Engineer: The target is a head-tail adaptor protein from Rhodobacterales, and the binder is a nanobody.

Target sequence: MIRAGNMREQIKFERKTETVQPSGAVQVLWQHEQTMRAELVQESAEAFLSGVERTEDRKVFRLWACDWITTELHLIHDGYTYRIAKVLPIDRLCIELHCVNAVDEVQL

Starting design: QVQLQESGGGVVGPGGSLRLACAFSGRISGINMIAWFRQTPGEERDFVAAIFSRSGRPSYGDFVEGRFTITRDNAKNTVNLQMNFLKPEDTADYYCAAIFADLPAEESIYWGQGTQVTVSS

Folding the sequences together gives this model.
């Protein structure tokens, strides 16, 4: 059933936009799409012992269903950018977003 | 504030049809979806159907089984529920709701006053 009371986190979505500049170069911009409220259902961090490894940050958000949300968008939470790996229906009114940190990962 | 008013309820025989309307006014910017719920005495409200504001795509509860159709009339700011092949178990108070995805929890759902549908032999 509806559980809006647990949706306390603010998240923002960005959509990729590509433009061709007068030089012929392609400029890629991530532009604000919408702000929403969500429940942070799960978060975890994983560290690698390679000396220059970055911590992998994973989060699962639960929010009202939106049929415009796809894995092509970025999600911003607490100033950090995430890729949306999965969009899963939970019930008829809600979805879960399984997210991974979009900052540069391990450079090997 | 968004304001919602349902209409179109009434009494019909089994197998009959009714068309419910939900007129919405006031603050309508930011509505994520308009949904219909129904309630029988002593029970929680059950999801019937929803229509997403951006795409106009519908979603239906399992018990609908193709018998109902939700549509939106942008010119009249209404959402309609066409109910066909009605059964006695469809008897309930029907409520429309506006769901905002970007507002605080206590402001995310706004309900209409309800309209009664009675399917009797």
């Amino acid at each position: 059933m509806i559980r809006a009371g647990n949706m306390r986190e603010q998240i923002k979505f960005e959509r990729k936009t590509e433009t061709v500049q007068p030089s012929g170069a392609v400029q890629v911009l991530w532009q604000h799409e919408q702000t929403m409220r969500a429940e942070l259902v799960q978060e975890s961090a994983e560290a690698f012992l390679s000396g220059v490894e970055r911590t992998e940050d994973r989060k699962v958000f639960r929010l009202w269903a939106c049929d415009w949300i796809t894995t092509e968008l970025h999600l911003i939470h607490d100033g950090y950018t995430y890729r949306i790996a999965k969009v899963l229906p939970i019930d008829r009114l809600c979805i879960e977003l399984h997210c991974v940190n979009a900052v540069d990962e391990v450079q090997l | 504030q968004v304001q919602l008013q349902e209409s179109g309820g009434g009494v019909v025989g089994p197998g009959g049809s009714l068309r419910l309307a939900c007129a919405f006014s006031g603050r309508i910017s930011g509505i994520n979806m308009i949904a219909w719920f129904r309630q029988t005495p002593g029970e929680e409200r059950d999801f019937v159907a929803a229509i997403f504001s951006r795409s106009g795509r519908p979603s239906y509860g399992d018990f609908v089984e193709g018998r109902f159709t939700i549509t939106r009339d942008n010119a009249k700011n209404t959402v309609n529920l066409q109910m066909n092949f009605l059964k006695p178990e469809d008897t309930a108070d029907y409520y429309c709701a506006a769901i905002f995805a970007d507002l605080p929890a206590e402001e995310s759902i706004y309900w209409g006053q309800g309209t009664q549908v009675t399917v009797s032999s």

How does the starting design sit on the target?

Analyst: The structures and binding effects here are all predictions from computer-modelled interfaces, not measurements. Numbering runs sequentially along each chain rather than following an antibody scheme.

Of the nanobody's three binding loops, CDR1 and CDR3 gather around target Trp64, while CDR2 lies against target Ala65, Asp67 and Trp68. The binder's framework also takes part: its Phe37 and Phe47 rest on target Leu93, and its Asp62 forms a salt bridge with target Arg92.

Engineer: What happens with Ala101→Ser and Ala105→Leu in CDR3?

Analyst: Ala101 sits against target Met36 and Trp64 and shares a backbone hydrogen bond with target Arg37, while Ala105 touches target Ala4 and Gly5. The pair is predicted to bind more weakly, so the start remains the working design. No reliable binding pose emerges. A hydroxyl may suit the nonpolar site poorly, or leucine may be too bulky.

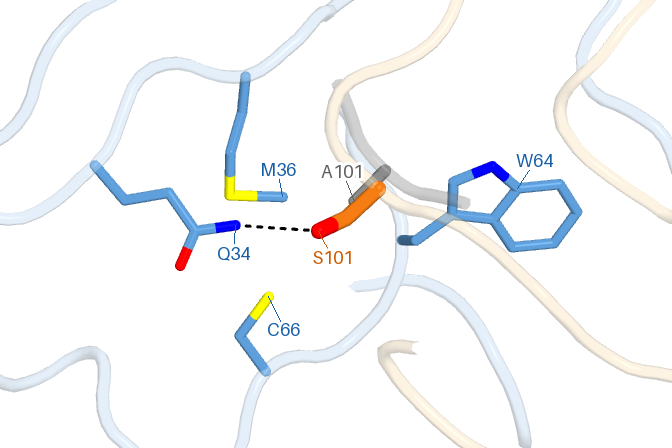
Binder mutation Ala101→Ser, with the old side chain gray, the new one orange, and target Gln34, Met36, Trp64 and Cys66 blue. In every panel, a dashed line is a polar contact in that particular model; the discussion ignores those that don't recur across predictions.

Engineer: What about Ser55→Arg in CDR2?

Analyst: Ser55 hydrogen-bonds to target Asp67. Predicted affinity is higher with arginine, and this becomes the working design. Arg55 lies against Asp67 and bonds to it through the backbone, as does binder Gly56, while binder Phe52 gains contact with target Cys66. A closer fit of the loop seems to outweigh having the like charge of target Arg15 nearby.

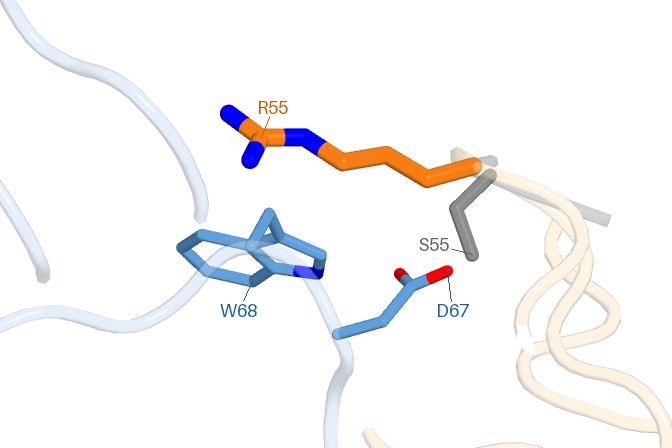
Ser55→Arg beside target Asp67 and Trp68.

Engineer: And Arg57→Lys in CDR2 with Pro104→Glu in CDR3?

Analyst: Arg57 leans on target Asp67, and Pro104 only grazes target Arg37. These mutations are expected to reduce affinity and are dropped. Lys57 adds a backbone bond to Asp67 and CDR3 gains contacts, but binder Tyr60 loses its backbone bond to target Arg92. The contacts give no clear explanation, though losing proline's rigidity could be a cost.

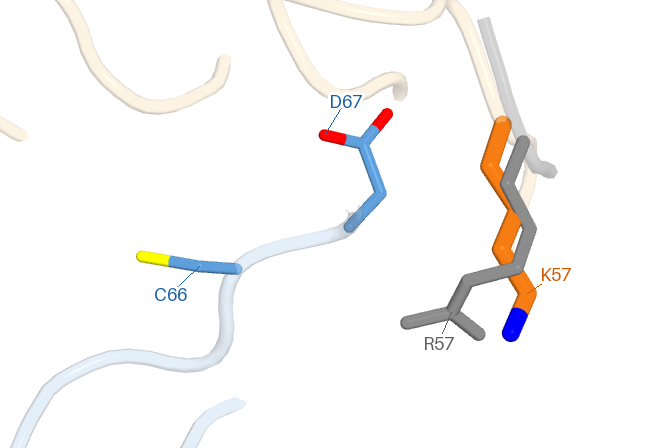
Arg57→Lys near target Cys66 and Asp67.

Engineer: How do Phe100→Leu and Ser108→Asp fare in CDR3?

Analyst: Both original residues just brush target Trp64. Predicted affinity is lower than for the working design. Leu100 stays marginal, while Asp108 touches Trp64 and hydrogen-bonds to it. That bond may not repay the cost of stripping water from a charged group, or phenylalanine may help shape the loop.

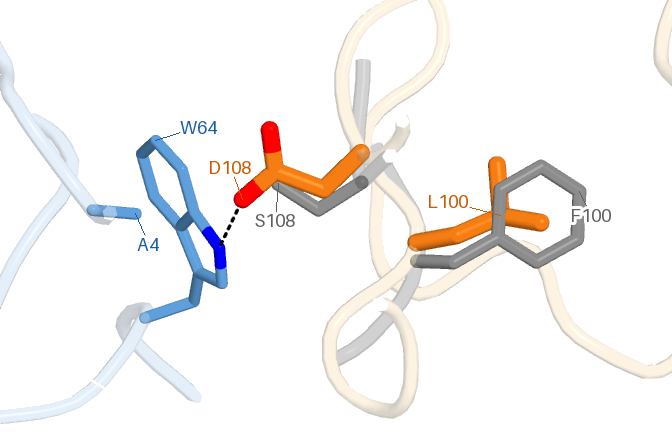
Ser108→Asp and Phe100→Leu with target Ala4 and Trp64.

Engineer: What comes of Asn32→Pro in CDR1 with Asp102→Thr in CDR3?

Analyst: Asn32 hydrogen-bonds to the backbone of target Ala65, and Asp102 skims target Thr35, Met36 and Arg37. The combination is predicted to be damaging and is set aside. Thr102 meets target Gln34, but Pro32 makes no lasting contact. Proline cannot donate a hydrogen bond, a plausible cause, although threonine may share the blame.

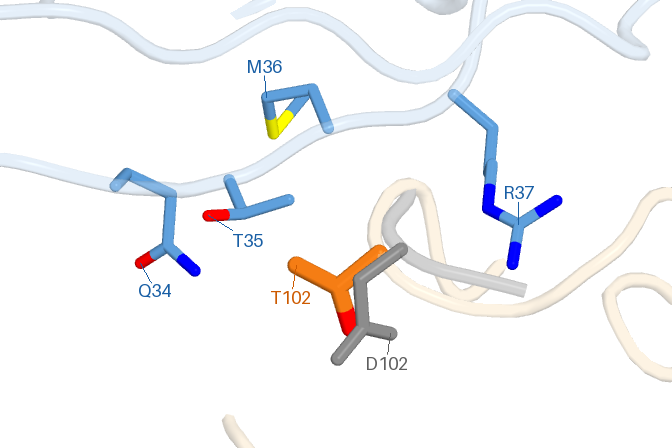
Asp102→Thr alongside target Gln34, Thr35, Met36 and Arg37.

Engineer: What does Ile109→Tyr do alone?

Analyst: This CDR3 isoleucine rests on target Trp64. With tyrosine, the design is predicted to bind far more weakly, so isoleucine stays. Tyr109 still touches Trp64, and binder Arg55 even gains a bond to the backbone of target Asp67. The contacts do not explain the drop; perhaps the larger ring fits awkwardly.

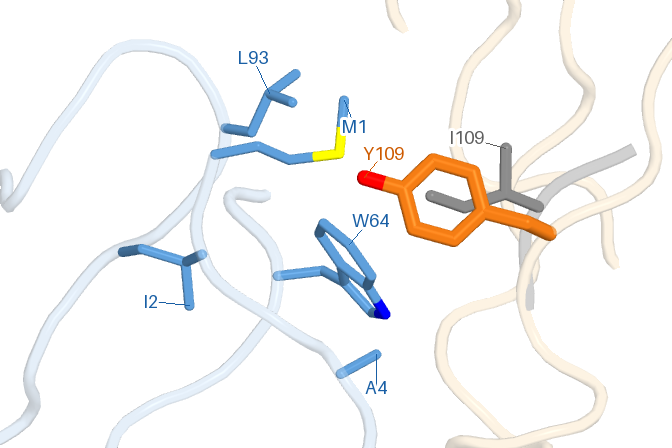
Ile109→Tyr among target Met1, Ile2, Ala4, Trp64 and Leu93.

Engineer: Suppose CDR2 takes Phe52→Trp and Arg54→Trp.

Analyst: Phe52 covers target Ala65, Cys66 and Asp67. Arg54 forms a salt bridge with target Glu33, bonds to Gln34 and lies on Trp68, though close to the target's positive Arg15. Predicted affinity is much lower, and neither mutation is kept. The binder cannot be placed with confidence, so crowding by two large rings is only an inference.

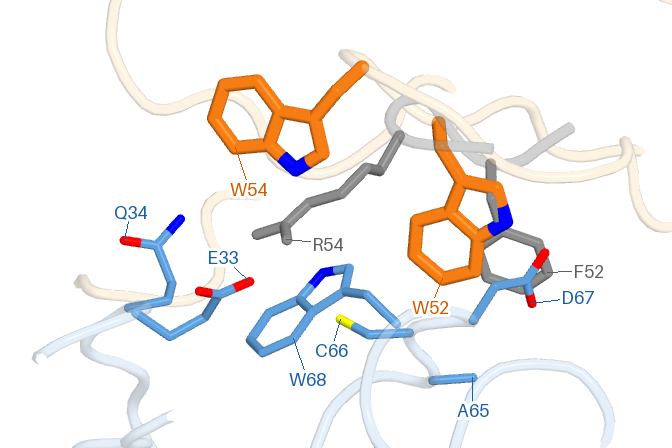
Phe52→Trp and Arg54→Trp with target Glu33, Gln34 and Ala65 through Trp68.

Engineer: How about Phe100→Tyr with Ala105→Met?

Analyst: Phe100 hardly reaches target Trp64, and Ala105 sits on target Ala4 and Gly5. This design is predicted to bind more weakly than the working design. Tyr100 makes a backbone bond to Trp64, and Met105 trades alanine's partners for that same ring. The longer side chain may not fit where alanine does, but the two effects are not separated here.

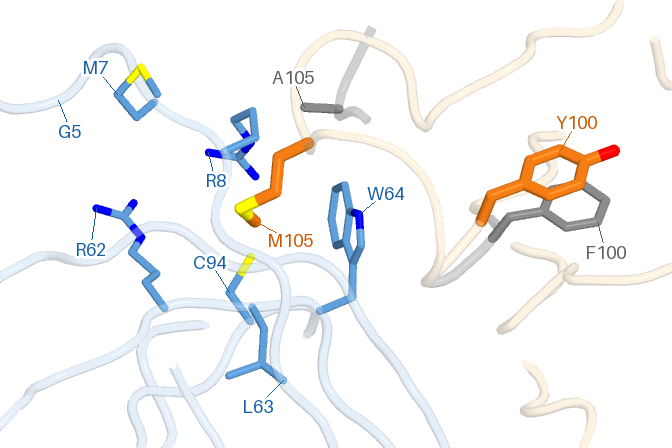
Ala105→Met and Phe100→Tyr with target residues including Gly5, Met7, Arg8 and Trp64.

Engineer: And Phe100→Tyr with Ala101→Leu?

Analyst: Next to the peripheral Phe100, Ala101 nestles against target Met36 and Trp64, its backbone bonded to target Arg37. The pair is expected to reduce affinity sharply and is discarded. There is no dependable pose to inspect. Backbone pairing holds two chains close together, which may leave too little room for leucine.

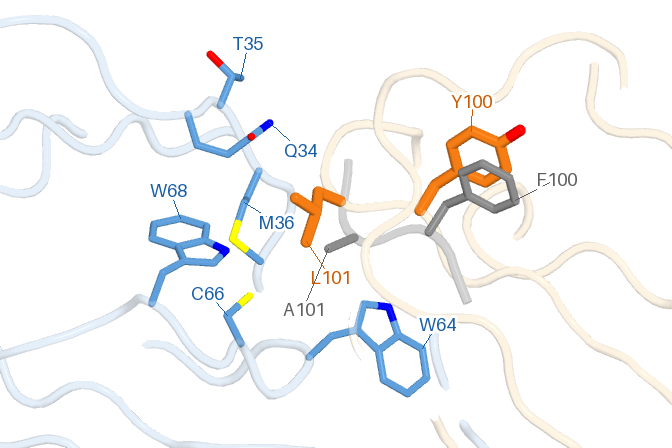
Ala101→Leu and Phe100→Tyr with target residues including Met36, Trp64, Cys66 and Trp68.

Engineer: What is the effect of Asp102→Tyr?

Analyst: Asp102 has only glancing contact with the target strand from Thr35 to Arg37. Predicted affinity falls with tyrosine, so aspartate remains. Tyr102 does settle against target Met36, normally a reasonable partner for an aromatic ring, so the contacts leave this result unexplained.

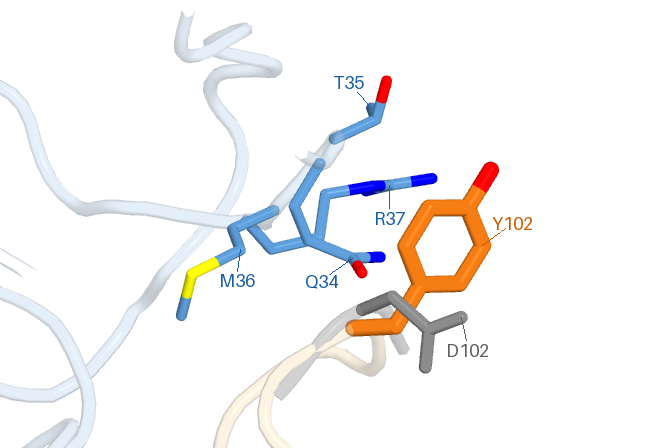
Asp102→Tyr next to target Gln34, Thr35, Met36 and Arg37.

Engineer: What if Arg55→Ser is combined with Ile109→Leu?

Analyst: Arg55 touches target Asp67 and bonds to it through the backbone, while Ile109 contacts target Trp64. The change is predicted to be damaging, and the working design stands. Ser55 bonds to Asp67, but the neighbouring contacts gained with arginine disappear, and Leu109 has no consistent partner. Either loss could matter. Leucine matches isoleucine in size, but branches differently.

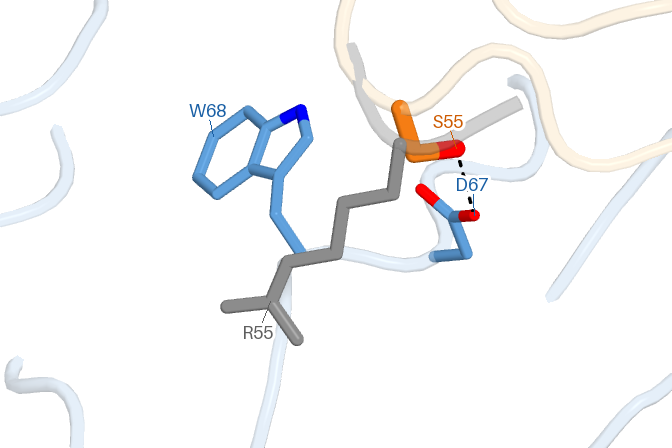
Arg55→Ser beside target Asp67 and Trp68.

Engineer: How do Phe52→Leu and Ala105→Gly fare?

Analyst: Phe52 spans target Ala65 to Asp67, and Ala105 meets target Ala4 and Gly5. This design is predicted to bind more tightly, and both mutations join Arg55 in the working design. Leu52 keeps the same partners, Gly105 forms a backbone-to-backbone hydrogen bond with target Met7, and binder Met33 shifts from target Leu93 to Ala65. Removing a methyl group may let CDR3 approach more closely, although neither mutation can be credited alone.

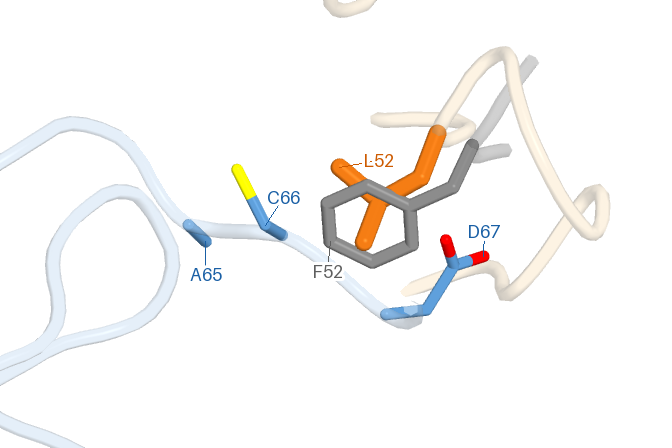
Phe52→Leu against target Ala65, Cys66 and Asp67.

Engineer: What about Phe100→Tyr by itself?

Analyst: Phe100 now has no persistent contact with the target. Tyrosine is expected to reduce affinity and is not adopted. It scarcely touches target Trp64, and binder Ala101 loses contact with that ring. The added hydroxyl may disturb the loop's shape, but the cause is unclear.

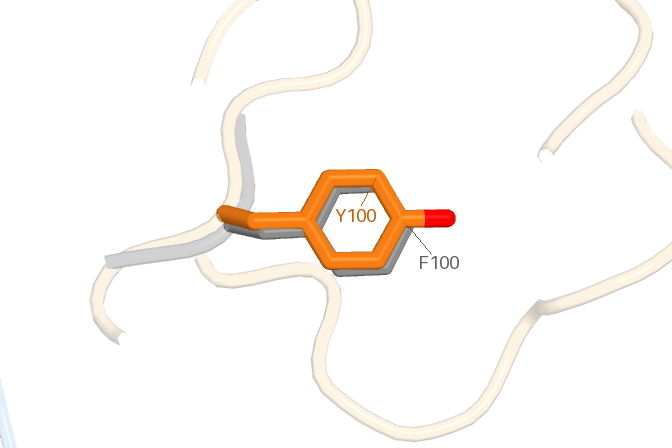
Phe100→Tyr, with no target residue close enough to be drawn.

Engineer: And Ala101→Gly?

Analyst: Alanine supplies contacts with target Met36 and Trp64, plus the backbone bond to target Arg37. Glycine is predicted to be tolerated, with affinity about unchanged, and the working design keeps alanine. The bond survives while the side-chain contacts vanish. This suggests that staying small and pairing backbones matter more here than the methyl group's packing.

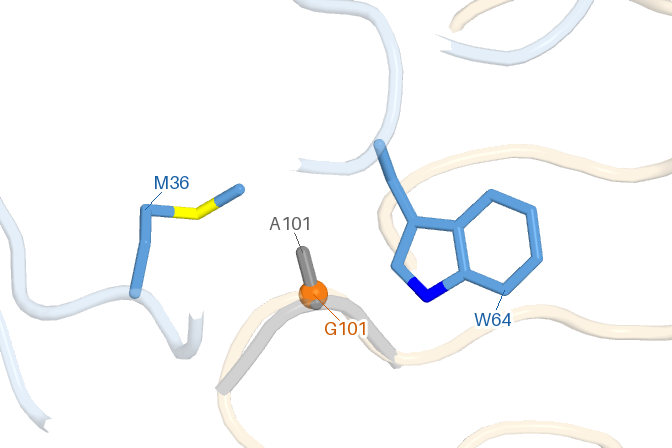
Ala101→Gly near target Met36 and Trp64.

Engineer: What happens with Leu52→Val and Pro104→Leu?

Analyst: Leu52 lies along target Ala65, Cys66 and Asp67, and Pro104 now rests on target Arg8 and Arg37. Predicted affinity is far lower, so both are retained as they are. Leu104 keeps proline's partners, but Val52 reaches only Asp67. The bonds from binder Gly105 to target Met7 and from binder Ser108 to target Trp64 are also lost. Valine may be too short, and proline may be holding CDR3 in position.

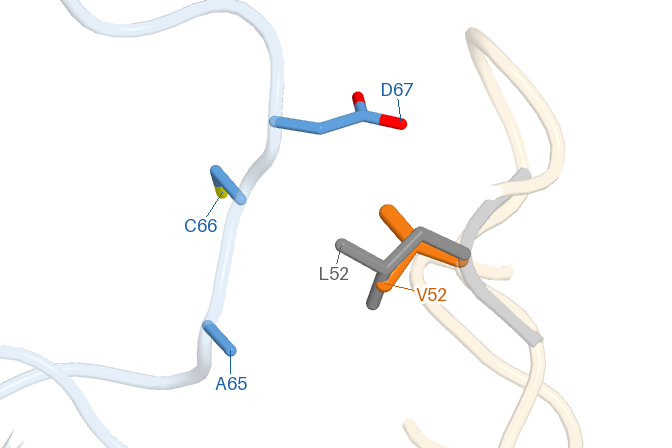
Leu52→Val with target Ala65, Cys66 and Asp67.

Engineer: Suppose CDR3 takes Ile99→Tyr and Gly105→Ile.

Analyst: Ile99 presses on target Trp64, and Gly105 pairs with the backbone of target Met7. Together the mutations are predicted to be severely damaging, and they are rejected. No trustworthy pose is found. Both add bulk where the chains already meet, so either could obstruct the fit.

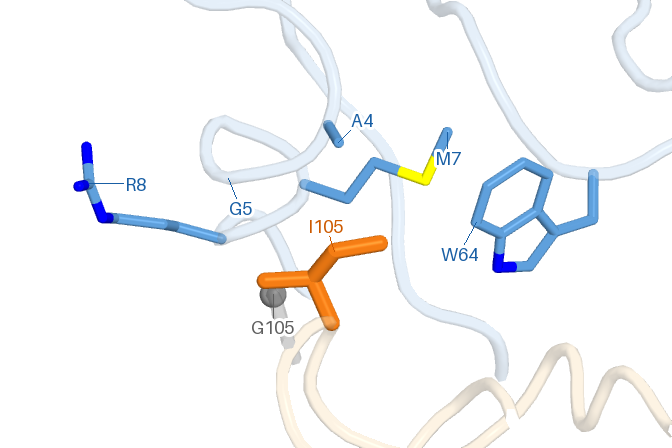
Gly105→Ile among target Ala4, Gly5, Met7, Arg8 and Trp64.

Engineer: What comes of Arg54→Asp with Arg55→Ser?

Analyst: Arg54 still engages target Glu33, Gln34 and Trp68, near target Arg15, and Arg55 holds on to target Asp67. The pair is expected to enhance affinity and enters the working design. Asp54 lies against target Asp67 and Trp68 and hydrogen-bonds to their backbone. Ser55 bonds to Asp67, and binder Arg57 gains a salt bridge with it.

These gains, with less positive charge near Arg15, plausibly outweigh the lost Glu33 bridge and the repulsion between Asp54 and Asp67. Since the predictions prefer Arg55 to serine when Arg54 is present, the best choice at 55 may depend on its neighbour.

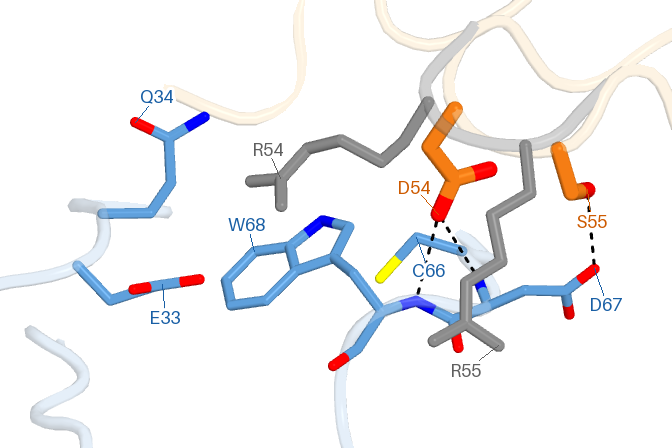
Arg54→Asp and Arg55→Ser with target Glu33, Gln34, Cys66, Asp67 and Trp68.

Engineer: What does Gly105→Met do alone?

Analyst: Glycine provides the backbone bond to target Met7. With methionine the design is predicted to bind more weakly, so glycine stays. Met105 touches target Arg8, but the Met7 bond is gone, as is the bond from binder Ser108 to target Trp64. This single mutation supports the idea that bulk at 105 displaces the loop.

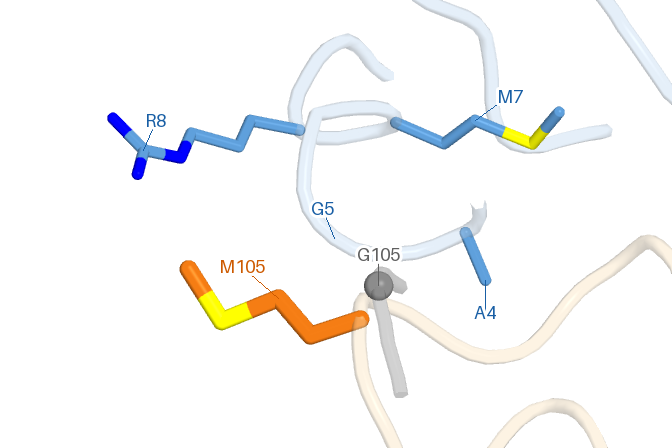
Gly105→Met near target Ala4, Gly5, Met7 and Arg8.

Engineer: How about Leu103→Arg in CDR3?

Analyst: Leu103 makes only faint contact with target Met7 and Arg37. Predicted affinity is essentially the same, and the working design keeps leucine. Arg103 merely brushes Arg37, so the position is probably too peripheral for the added charge to matter much.

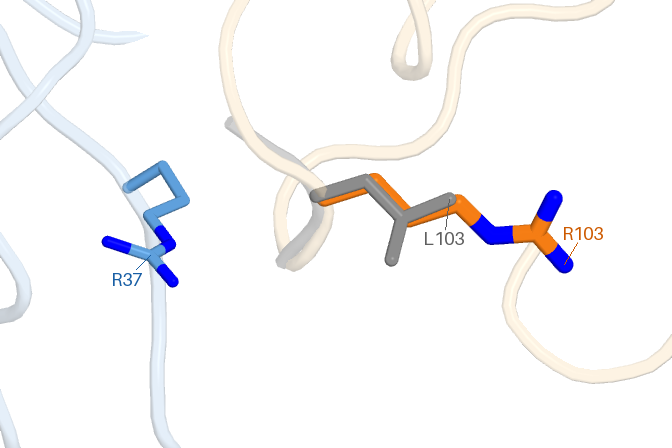
Leu103→Arg beside target Arg37.

Engineer: Which design is best overall?

Analyst: It is the one carrying Phe52→Leu, Arg54→Asp and Ala105→Gly, with position 55 back at its original serine. It is predicted to bind far more tightly than the start, and its interface is modelled with confidence.

Final design: QVQLQESGGGVVGPGGSLRLACAFSGRISGINMIAWFRQTPGEERDFVAAILSDSGRPSYGDFVEGRFTITRDNAKNTVNLQMNFLKPEDTADYYCAAIFADLPGEESIYWGQGTQVTVSS

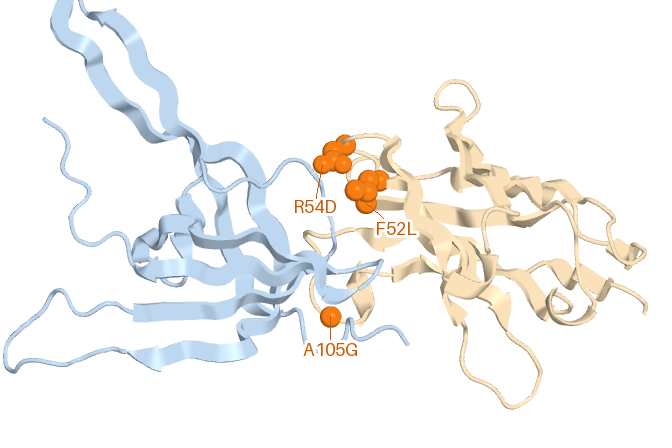
The whole final complex, with the target pale blue, the binder pale orange and the side chains that differ from the start as orange spheres.

Engineer: So what does this target want from a binder?

Analyst: The predictions favor nonpolar side chains of modest size around target Trp64, supplied by binder Met33, Ile99, Ala101 and Ile109, with Ser108 adding a hydrogen bond. They also favor close backbone pairing by CDR3: alanine or glycine at 101 opposite target Arg37, and glycine at 105 opposite target Met7, with Pro104 probably shaping the loop.

Along the target loop from Ala65 to Trp68, the favored combination is binder Leu52 for packing, Asn32, Asp54 and Ser55 for hydrogen bonds, and Arg57 for a salt bridge to target Asp67. Framework Phe37, Phe47, Tyr60, Asp62 and Trp111 cover target Ile2, Arg92 and Leu93, though no mutation tests them.

The predictions argue against tyrosine at binder positions 100, 102 and especially 109, and against methionine at 105. With less certainty, because the mutations come in pairs, they also disfavor bulk at 99 and 101, proline at 32, valine at 52, and tryptophans at 52 and 54. Overall they favor a close fit with well-placed hydrogen bonds over larger side chains.